Residue replacements in a nanobody against a His-Me finger endonuclease domain protein

The target was a His-Me finger endonuclease beta4-alpha2 domain-containing protein from the Patescibacteria group, possibly just one domain of it: MTKSSNKFVVAKKDIVAPQEIMVEKGDIGVIKSENKNHASIFFIRIWKQVELGVDDFEVIDVRKTGDGFSKKICNVCHKLKKTKEFAKNQNAINNRSVRRPSCKDCRIKMEGAGISRTDRIKWLKEKPVNEPFVCPICKKRTIAGVTSKVVLEHDHHTGKPGGWICDSCNTGIGRFKDDVELLKSAIEFLKKSY

The starting binder was a nanobody of 116 residues: QVQLQESGGGLVQAGGSLRLSCAASGNTGDIKVMGWYRQAPGKEREFVAGISDDYTQYADSVKGRFTISRDNAKNTVYLQMNSLKPEDTAVYYCAAYLRFSRKFYWGQGTQVTVSS

Modelled complex:
């Protein structure tokens, strides 16, 4: 047989590791080596190898996690959580067993600072509705509210609105976590790859 | 944010005992683990002991000699240090790991000196 499968584990406790590293209960890792009393485990959330005692972790079958199971691994924090801690997908045709890939806690953290009530009221007065609109990002010419959904973009660190853009561009920026450095990485990839 | 205030350091003879205290204030409800680190001159800061709702944890070098405890009503943790050795001489720092920020917060440190 070729390669043995990776042995996955879940941390059973919060453990302070050397060098001020915190392994949290629920953290998912891969065993890199082990002996009778200890294992060296690479934890996904912290991206670090940590030695734990055999009583501090439990071997798991990651294939028995997800929407059809009681436990699911968050794709952001890589902790094993109850499947109920993942929100249902609003757009699923049959949504009873389909849940978002990130947990509610991580989704709250990713939302960051919200738009202030004052800013929201101010900017809503300028929302394009049923009128010609040009998205400042993609430059597409549409009829706002008819041939495009227009949303208010904002800086998630400060909550300051940046302006009305099409929903597609807002979603696209969100896939890069509203992070200028990630967008720069995408630009550099395109330049080098083609 | 939390603020941590240590007390109880000092000079003690080898074989003696000291009790360190650390009072926490601010967002104490977000504390997941509290504990103690120490740093001797010229050395890296090292873990000593930690306490959470579920358990206590000790560095191998202090097991059996040091005991961590806490008083939840006072948001205070204690480190009882017995059978002290000259090698225990260090600045002892109180630390808290906060659940949501996933950051360590530190006190100012208290000097413990163990003479032979």
């Amino acid at each position: 047989m070729t390669k043995s499968s990776n042995k996955f584990v879940v941390a059973k406790k919060d453990i302070v590791a050397p060098q001020e590293i915190m392994v949290e209960k629920g953290d998912i890792g891969v065993i890199k080596s082990e002996n009778k009393n200890h294992a060296s485990i690479f934890f996904i959330r912290i991206w670090k190898q940590v030695e734990l005692g055999v009583d501090d972790f439990e071997v798991i079958d990651v294939r028995k996690t997800g929407d059809g199971f009681s436990k699911k691994i968050c794709n952001v924090c890589h902790k094993l959580k109850k499947t109920k801690e993942f929100a249902k997908n609003q757009n699923a045709i049959n949504n009873r067993s389909v849940r978002r890939p990130s947990c509610k806690d991580c989704r709250i953290k990713m939302e960051g600072a919200g738009i202030s009530r004052t800013d929201r009221i101010k900017w809503l007065k300028e929302k394009p509705v049923n009128e010609p609109f040009v998205c400042p990002i993609c430059k597409k010419r549409t009829i706002a509210g008819v041939t495009s959904k227009v949303v208010l973009e904002h800086d998630h660190h400060t909550g300051k609105p940046g302006g009305w853009i099409c929903d597609s561009c807002n979603t696209g920026i969100g896939r890069f976590k509203d992070d200028v450095e990630l967008l720069k990485s995408a630009i550099e990839f395109l330049k080098k790859s083609y | 944010q939390v603020q941590l205030q240590e007390s109880g350091g000092g000079l003690v003879q080898a074989g003696g005992s000291l009790r360190l205290s650390c009072a926490a204030s601010g967002n104490t409800g977000d504390i997941k683990v509290m504990g103690w680190y120490r740093q001797a001159p010229g050395k890296e800061r090292e873990f000593v002991a930690g306490i959470s709702d579920d358990y206590t944890q000790y560095a191998d070098s202090v097991k059996g000699r040091f005991t961590i405890s806490r008083d939840n009503a006072k948001n205070t943790v204690y480190l009882q240090m017995n059978s002290l050795k000259p090698e225990d001489t260090a600045v002892y720092y109180c630390a808290a790991y906060l659940r949501f920020s996933r950051k360590f917060y530190w006190g100012q440190g208290t000097q413990v000196t163990v003479s032979s």

The site on the target comprised Ile15, Val16, Glu20, Met22 and Lys79 in strands, Lys13, Asp14, Glu24, Lys25, Arg45 and Cys77 in loops, and Lys109 in a helix. Numbering is sequential along each chain and follows no antibody scheme. All structures and changes in binding came from a computational model that assessed predicted interfaces, and none was measured.

Each variant made one replacement in the working design, meaning the best nanobody so far, and was compared with it. The starting nanobody could not be placed on the target with confidence.

Arg102Lys, in the nanobody's CDR3 loop, was expected to hurt binding. Lysine kept the positive charge but traded the broad guanidinium group for a compact amine. Neither version had a dependable position on the target, so no contact could explain the result.

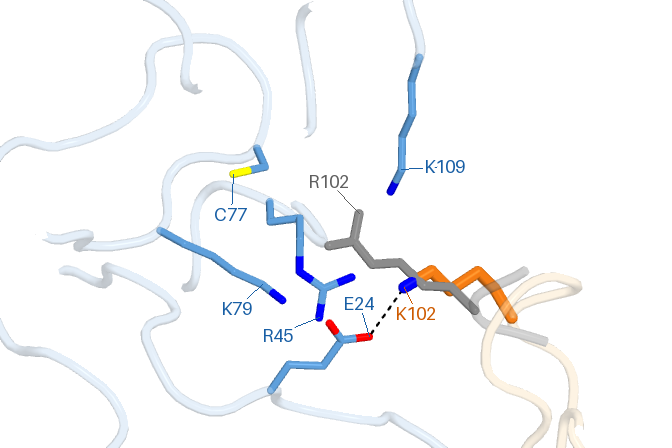
Arg102Lys is shown with target Glu24, Arg45, Lys79 and Lys109, the old side chain in gray, the new one in orange and target residues in blue. These views use one predicted model apiece and draw its polar contacts as dashes; the text goes by what most predictions agree on, which may be fewer bonds.

Phe104Leu, also in CDR3, was expected to hurt. The side chain stayed hydrophobic while losing its aromatic ring. The binding arrangement remained uncertain, leaving the cause unknown.

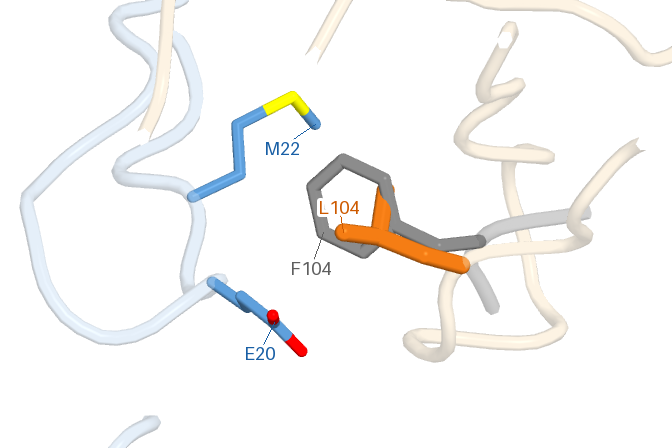
Phe104Leu is shown beside target Glu20 and Met22.

With Phe104Ile, the expected effect was again harmful. Isoleucine branches closer to the backbone than leucine does, but this shape also produced no reliable complex to interpret.

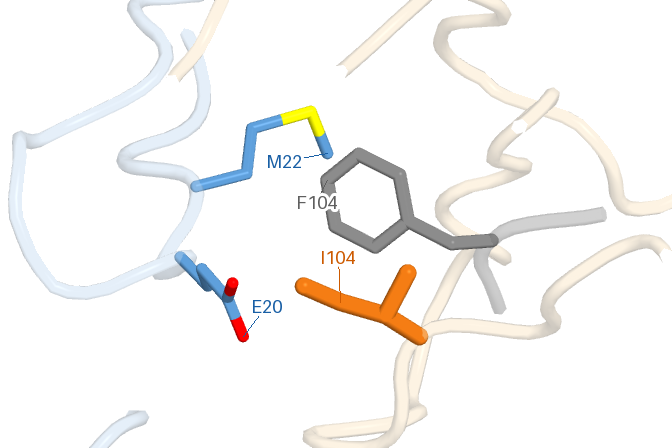
Phe104Ile appears with target Glu20 and Met22.

Phe104Glu was expected to hurt as well. It put a negative charge in place of a nonpolar ring, and the nanobody's placement stayed unresolved.

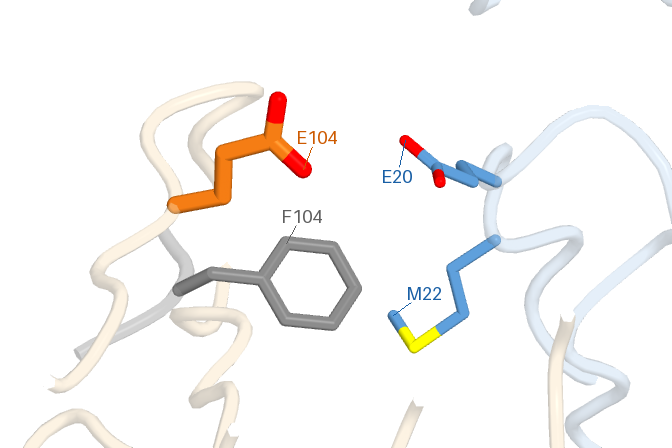
Phe104Glu is drawn near target Glu20 and Met22.

Tyr97His, in CDR3, was expected to weaken binding. Histidine offered a smaller ring that could still form hydrogen bonds, though the model was too unsure of the complex to show what either residue touched.

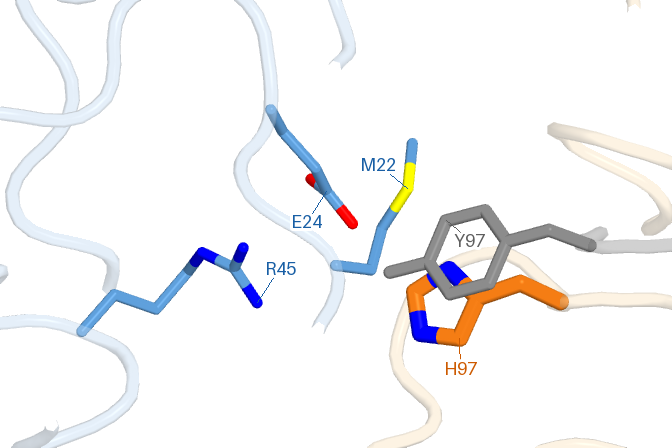
Tyr97His is shown with target Met22, Glu24 and Arg45.

For Gln57Asn, in CDR2, the expectation was a loss. The amide was kept on a side chain one carbon shorter. There was again no trustworthy interface to examine, and the starting sequence remained the working design.

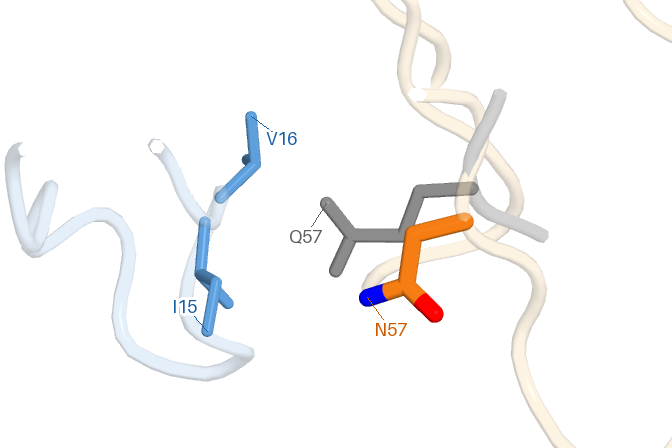
Gln57Asn appears beside target Ile15 and Val16.

Lys32Arg, in CDR1, was expected to help. The nanobody now took up a credible position, with Arg32 lying against target Asp14 and Glu24 and forming salt bridges to both. Arginine spreads its charge over a flat group with several hydrogen bond donors, which probably suited it to spanning these carboxylates better than lysine. The gain came despite the nearby positive charge of target Lys79, and Arg32 entered the working design.

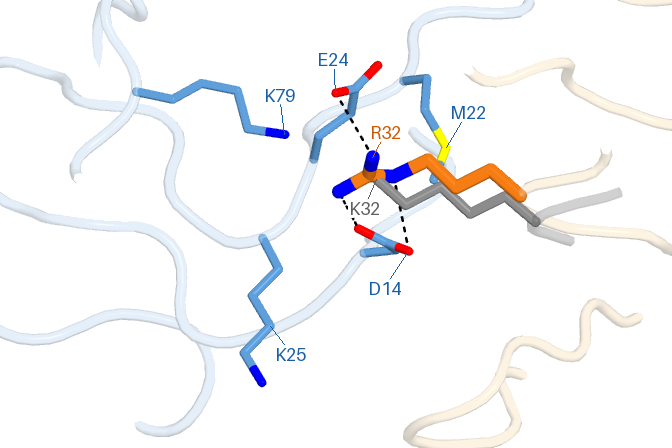
Lys32Arg is drawn among target Asp14, Met22, Glu24, Lys25 and Lys79.

Val33Pro, next along CDR1, was expected to hurt. Valine had rested against target Met22, and with proline the complex became uncertain again. Proline restricts the backbone and lacks an amide hydrogen, so it may have disturbed both this hydrophobic contact and the neighboring Arg32.

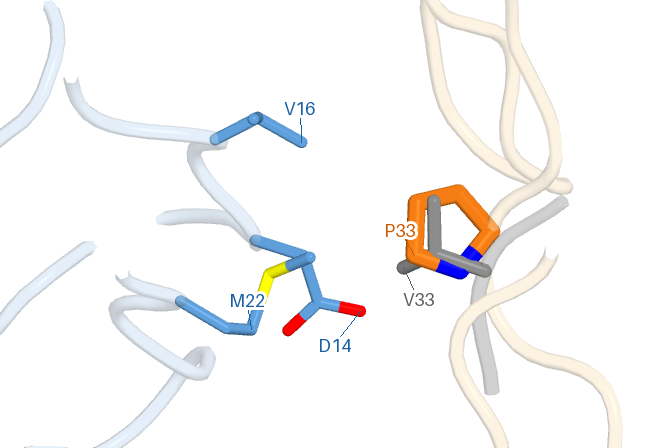
Val33Pro is shown with target Asp14, Val16 and Met22.

Tyr55Asn, in CDR2, was expected to help a great deal. Tyrosine had touched target Lys13, Asp14 and Ile15 and made a hydrogen bond to the Asp14 backbone. Asparagine kept that bond and the packing against Lys13 while giving up the rest. Meanwhile the nanobody's Gln57 gained contact with target Ile15, and its Asp54 came close to the like charge of target Asp14. One reading is that the bulky ring had kept CDR2 from settling against the target. Asn55 joined Arg32 in the working design.

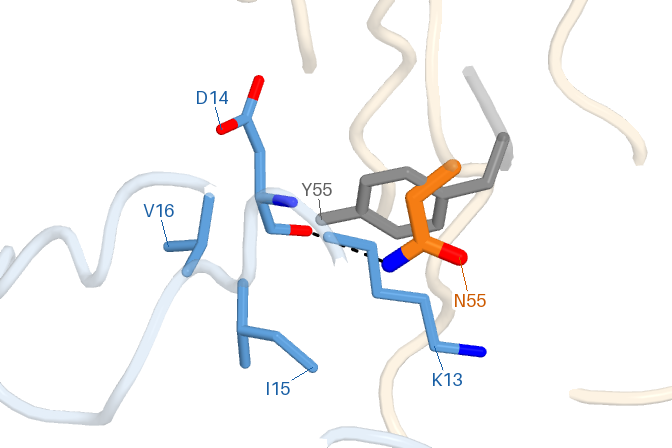
Tyr55Asn appears with target Lys13, Asp14, Ile15 and Val16.

Phe100Met, in CDR3, was expected to make little difference. Both side chains lay against target Lys109, although the hydrogen bond from the nanobody backbone to that lysine disappeared with methionine. Either nonpolar group could apparently cover the lysine's hydrocarbon stem. With no clear gain, Phe100 stayed.

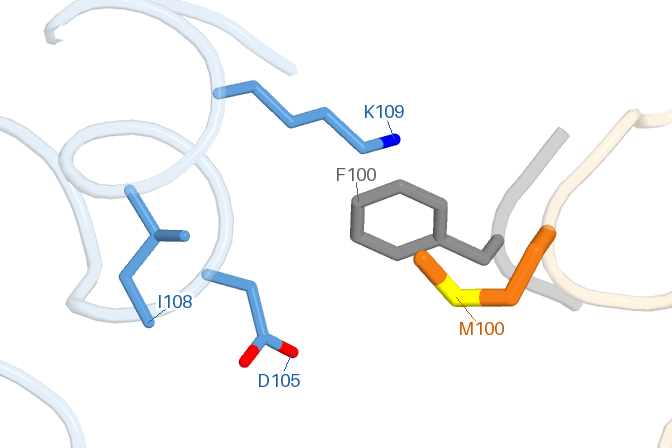
Phe100Met is drawn beside target Asp105, Ile108 and Lys109.

Arg102Tyr was expected to hurt. The arginine had packed against target Glu24 and Arg45 and formed a salt bridge with Glu24, while tyrosine only grazed them. Removing the charge should have relieved repulsion from target Arg45, Lys79 and Lys109, but the lost salt bridge and packing seemed to matter more. Since lysine had also fared worse here, arginine's reach and shape probably counted along with its charge.

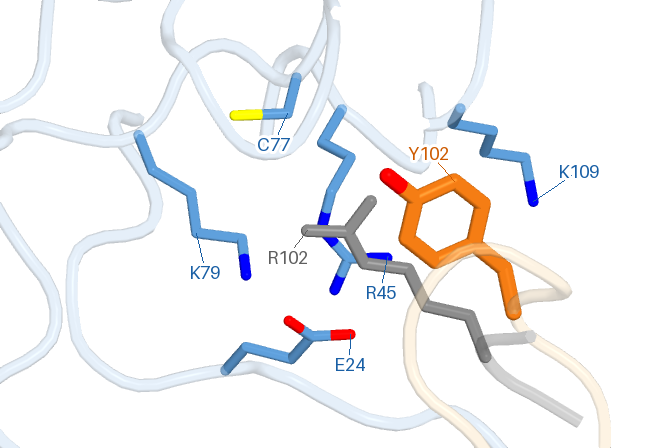
Arg102Tyr is shown with target Glu24, Arg45, Lys79 and Lys109.

Phe104Ile, tried now with Arg32 and Asn55 present, was expected to hurt. Phenylalanine had covered target Glu20 and Met22, whereas isoleucine reached only Glu20. The nanobody's Arg102 also lost its packing and salt bridge with target Glu24. The ring may therefore have both covered the methionine and held CDR3 in place, which would fit the earlier results with leucine, isoleucine and glutamate.

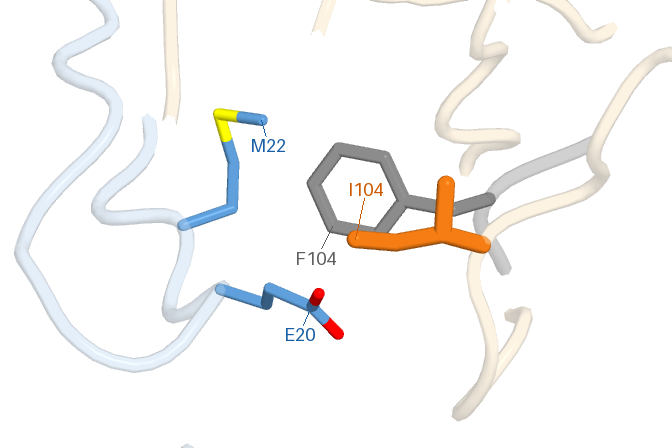
Phe104Ile is drawn next to target Glu20 and Met22.

Tyr97Leu was expected to hurt badly. The tyrosine had lain against target Met22 and Glu24 and formed a hydrogen bond to Glu24. Leucine had neither the ring nor the hydroxyl, and the model could no longer place the nanobody reliably. This variant alone could not tell which feature mattered more.

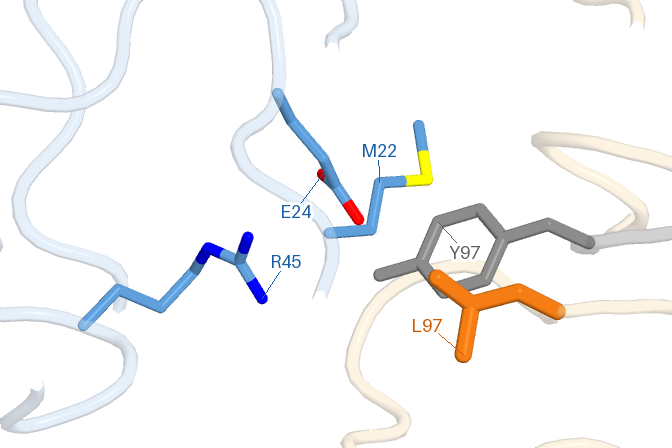
Tyr97Leu appears with target Met22, Glu24 and Arg45.

For Ser52Thr, in CDR2, the expected effect was harmful. Serine had made a hydrogen bond to target Asp14, while threonine touched that residue without the bond. The nanobody's Gln57 also lost contact with target Ile15, and its Asp54 no longer sat close to Asp14. Threonine still had a hydroxyl, so its extra methyl group probably turned that hydroxyl away or nudged the loop.

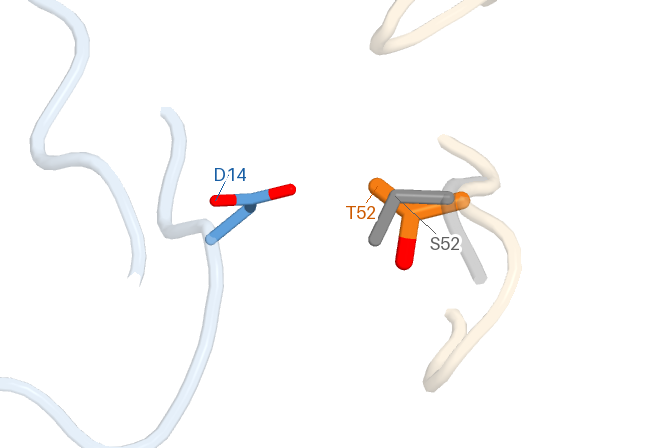
Ser52Thr is shown beside target Asp14.

A large loss was expected from Gln57Phe. Glutamine had packed along target Ile15 and Val16 and formed a hydrogen bond to the Val16 backbone. With phenylalanine, no convincing complex remained. A ring might seem suited to such nonpolar neighbors, but the edge of a strand also exposes polar backbone groups, and this bulkier side chain could not hydrogen bond to them.

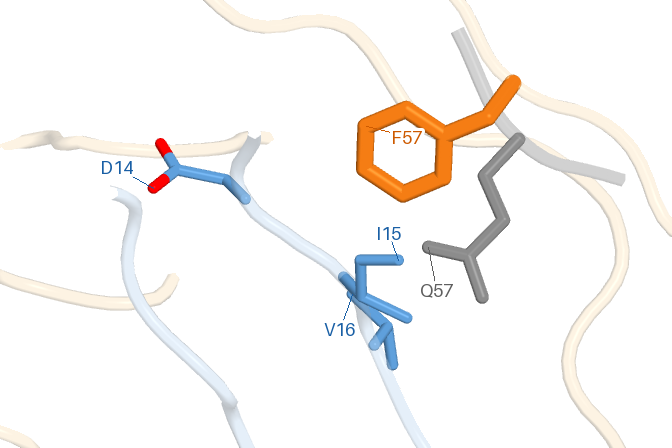
Gln57Phe is drawn with target Asp14, Ile15 and Val16.

Tyr97Phe was expected to hurt severely. Only the hydroxyl was removed, yet the nanobody's placement became uncertain, as it had with leucine. This pointed to the hydrogen bond with target Glu24 as a key part of tyrosine's contribution. Histidine, tried earlier, was polar but may have been too short to serve the same purpose.

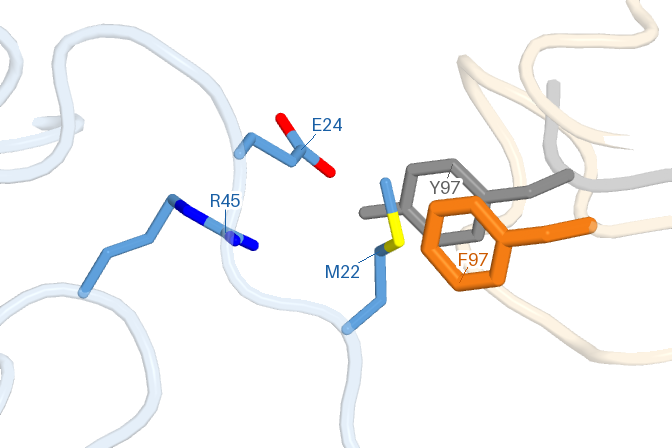
Tyr97Phe is shown near target Met22, Glu24 and Arg45.

Asp54Asn, in CDR2, was expected to help. Aspartate had touched target Lys13 and Lys25 and formed a salt bridge with Lys25, but it also sat near the negative charge of target Asp14. Asparagine gave up the salt bridge, stayed in contact with both lysines, and packed against Asp14, with hydrogen bonds to its side chain and backbone. Turning a repelling neighbor into a hydrogen bond donor of similar size apparently outweighed the lost ion pair. Asn54 was carried into the working design.

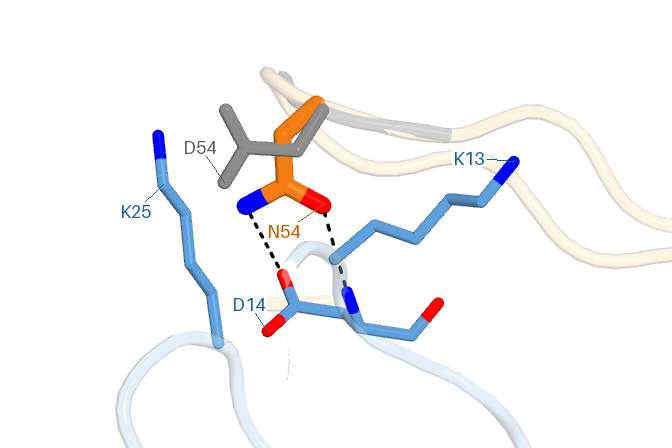
Asp54Asn appears among target Lys13, Asp14 and Lys25.

Gln57Asn, revisited in this background, was expected to hurt. Asparagine kept the hydrogen bond to the backbone of target Val16 and the contact with Ile15, but no longer packed against Val16. Together with the phenylalanine result, this suggested that the position needed both an amide and the length of glutamine. Gln57 was retained.

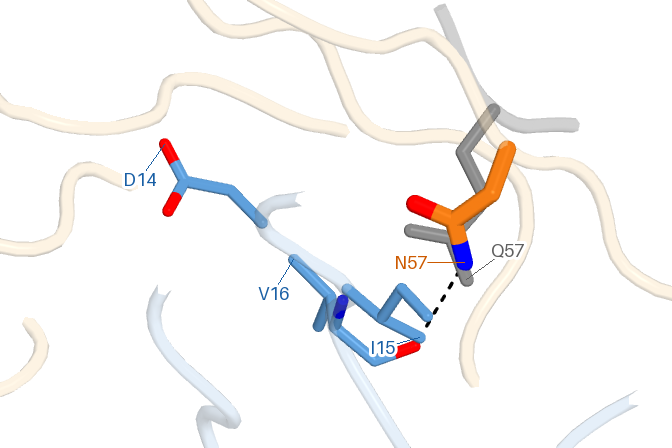
Gln57Asn is drawn beside target Asp14, Ile15 and Val16.

The best design overall carried Lys32Arg, Asp54Asn and Tyr55Asn. It was expected to bind far better than the starting nanobody, although its predicted interface was only moderately confident.

Its sequence was: QVQLQESGGGLVQAGGSLRLSCAASGNTGDIRVMGWYRQAPGKEREFVAGISDNNTQYADSVKGRFTISRDNAKNTVYLQMNSLKPEDTAVYYCAAYLRFSRKFYWGQGTQVTVSS

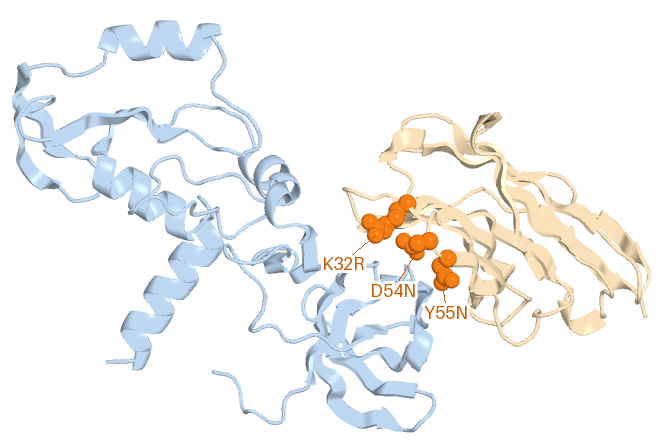
The whole final complex is shown with the target in pale blue, the nanobody in pale orange, and the side chains that differ from the start as orange spheres.

The predictions favored a binder built around the target's acidic Asp14 and Glu24. On the nanobody, arginine at position 32 bridged them, while arginine at 102 and the hydroxyl of Tyr97 also engaged Glu24. In CDR2, small neutral polar side chains suited the target loop around Asp14, with serine at 52 and asparagine at 54 and 55. Glutamine at 57 supplied the reach to lie along target Ile15 and Val16 while bonding to the backbone.

Target Met22 was best served by nonpolar cover from the nanobody's Val33, Tyr97 and Phe104, while position 100 accepted phenylalanine or methionine against target Lys109. The nanobody framework also took part, though it was never varied: its Tyr37 and Trp106 lay against target Glu20, its own Arg45 formed a salt bridge there, and its Phe47 touched target Val16.

On the binder, the predictions argued against a negative charge at 54, bulky rings at 55 or 57, proline at 33 and loss of the ring at 104. They also discouraged several changes that looked conservative, namely threonine at 52, asparagine at 57, phenylalanine at 97 and lysine at 102. At these positions the model favored a particular length, shape and hydrogen bonding group, and a chemically similar side chain was not enough.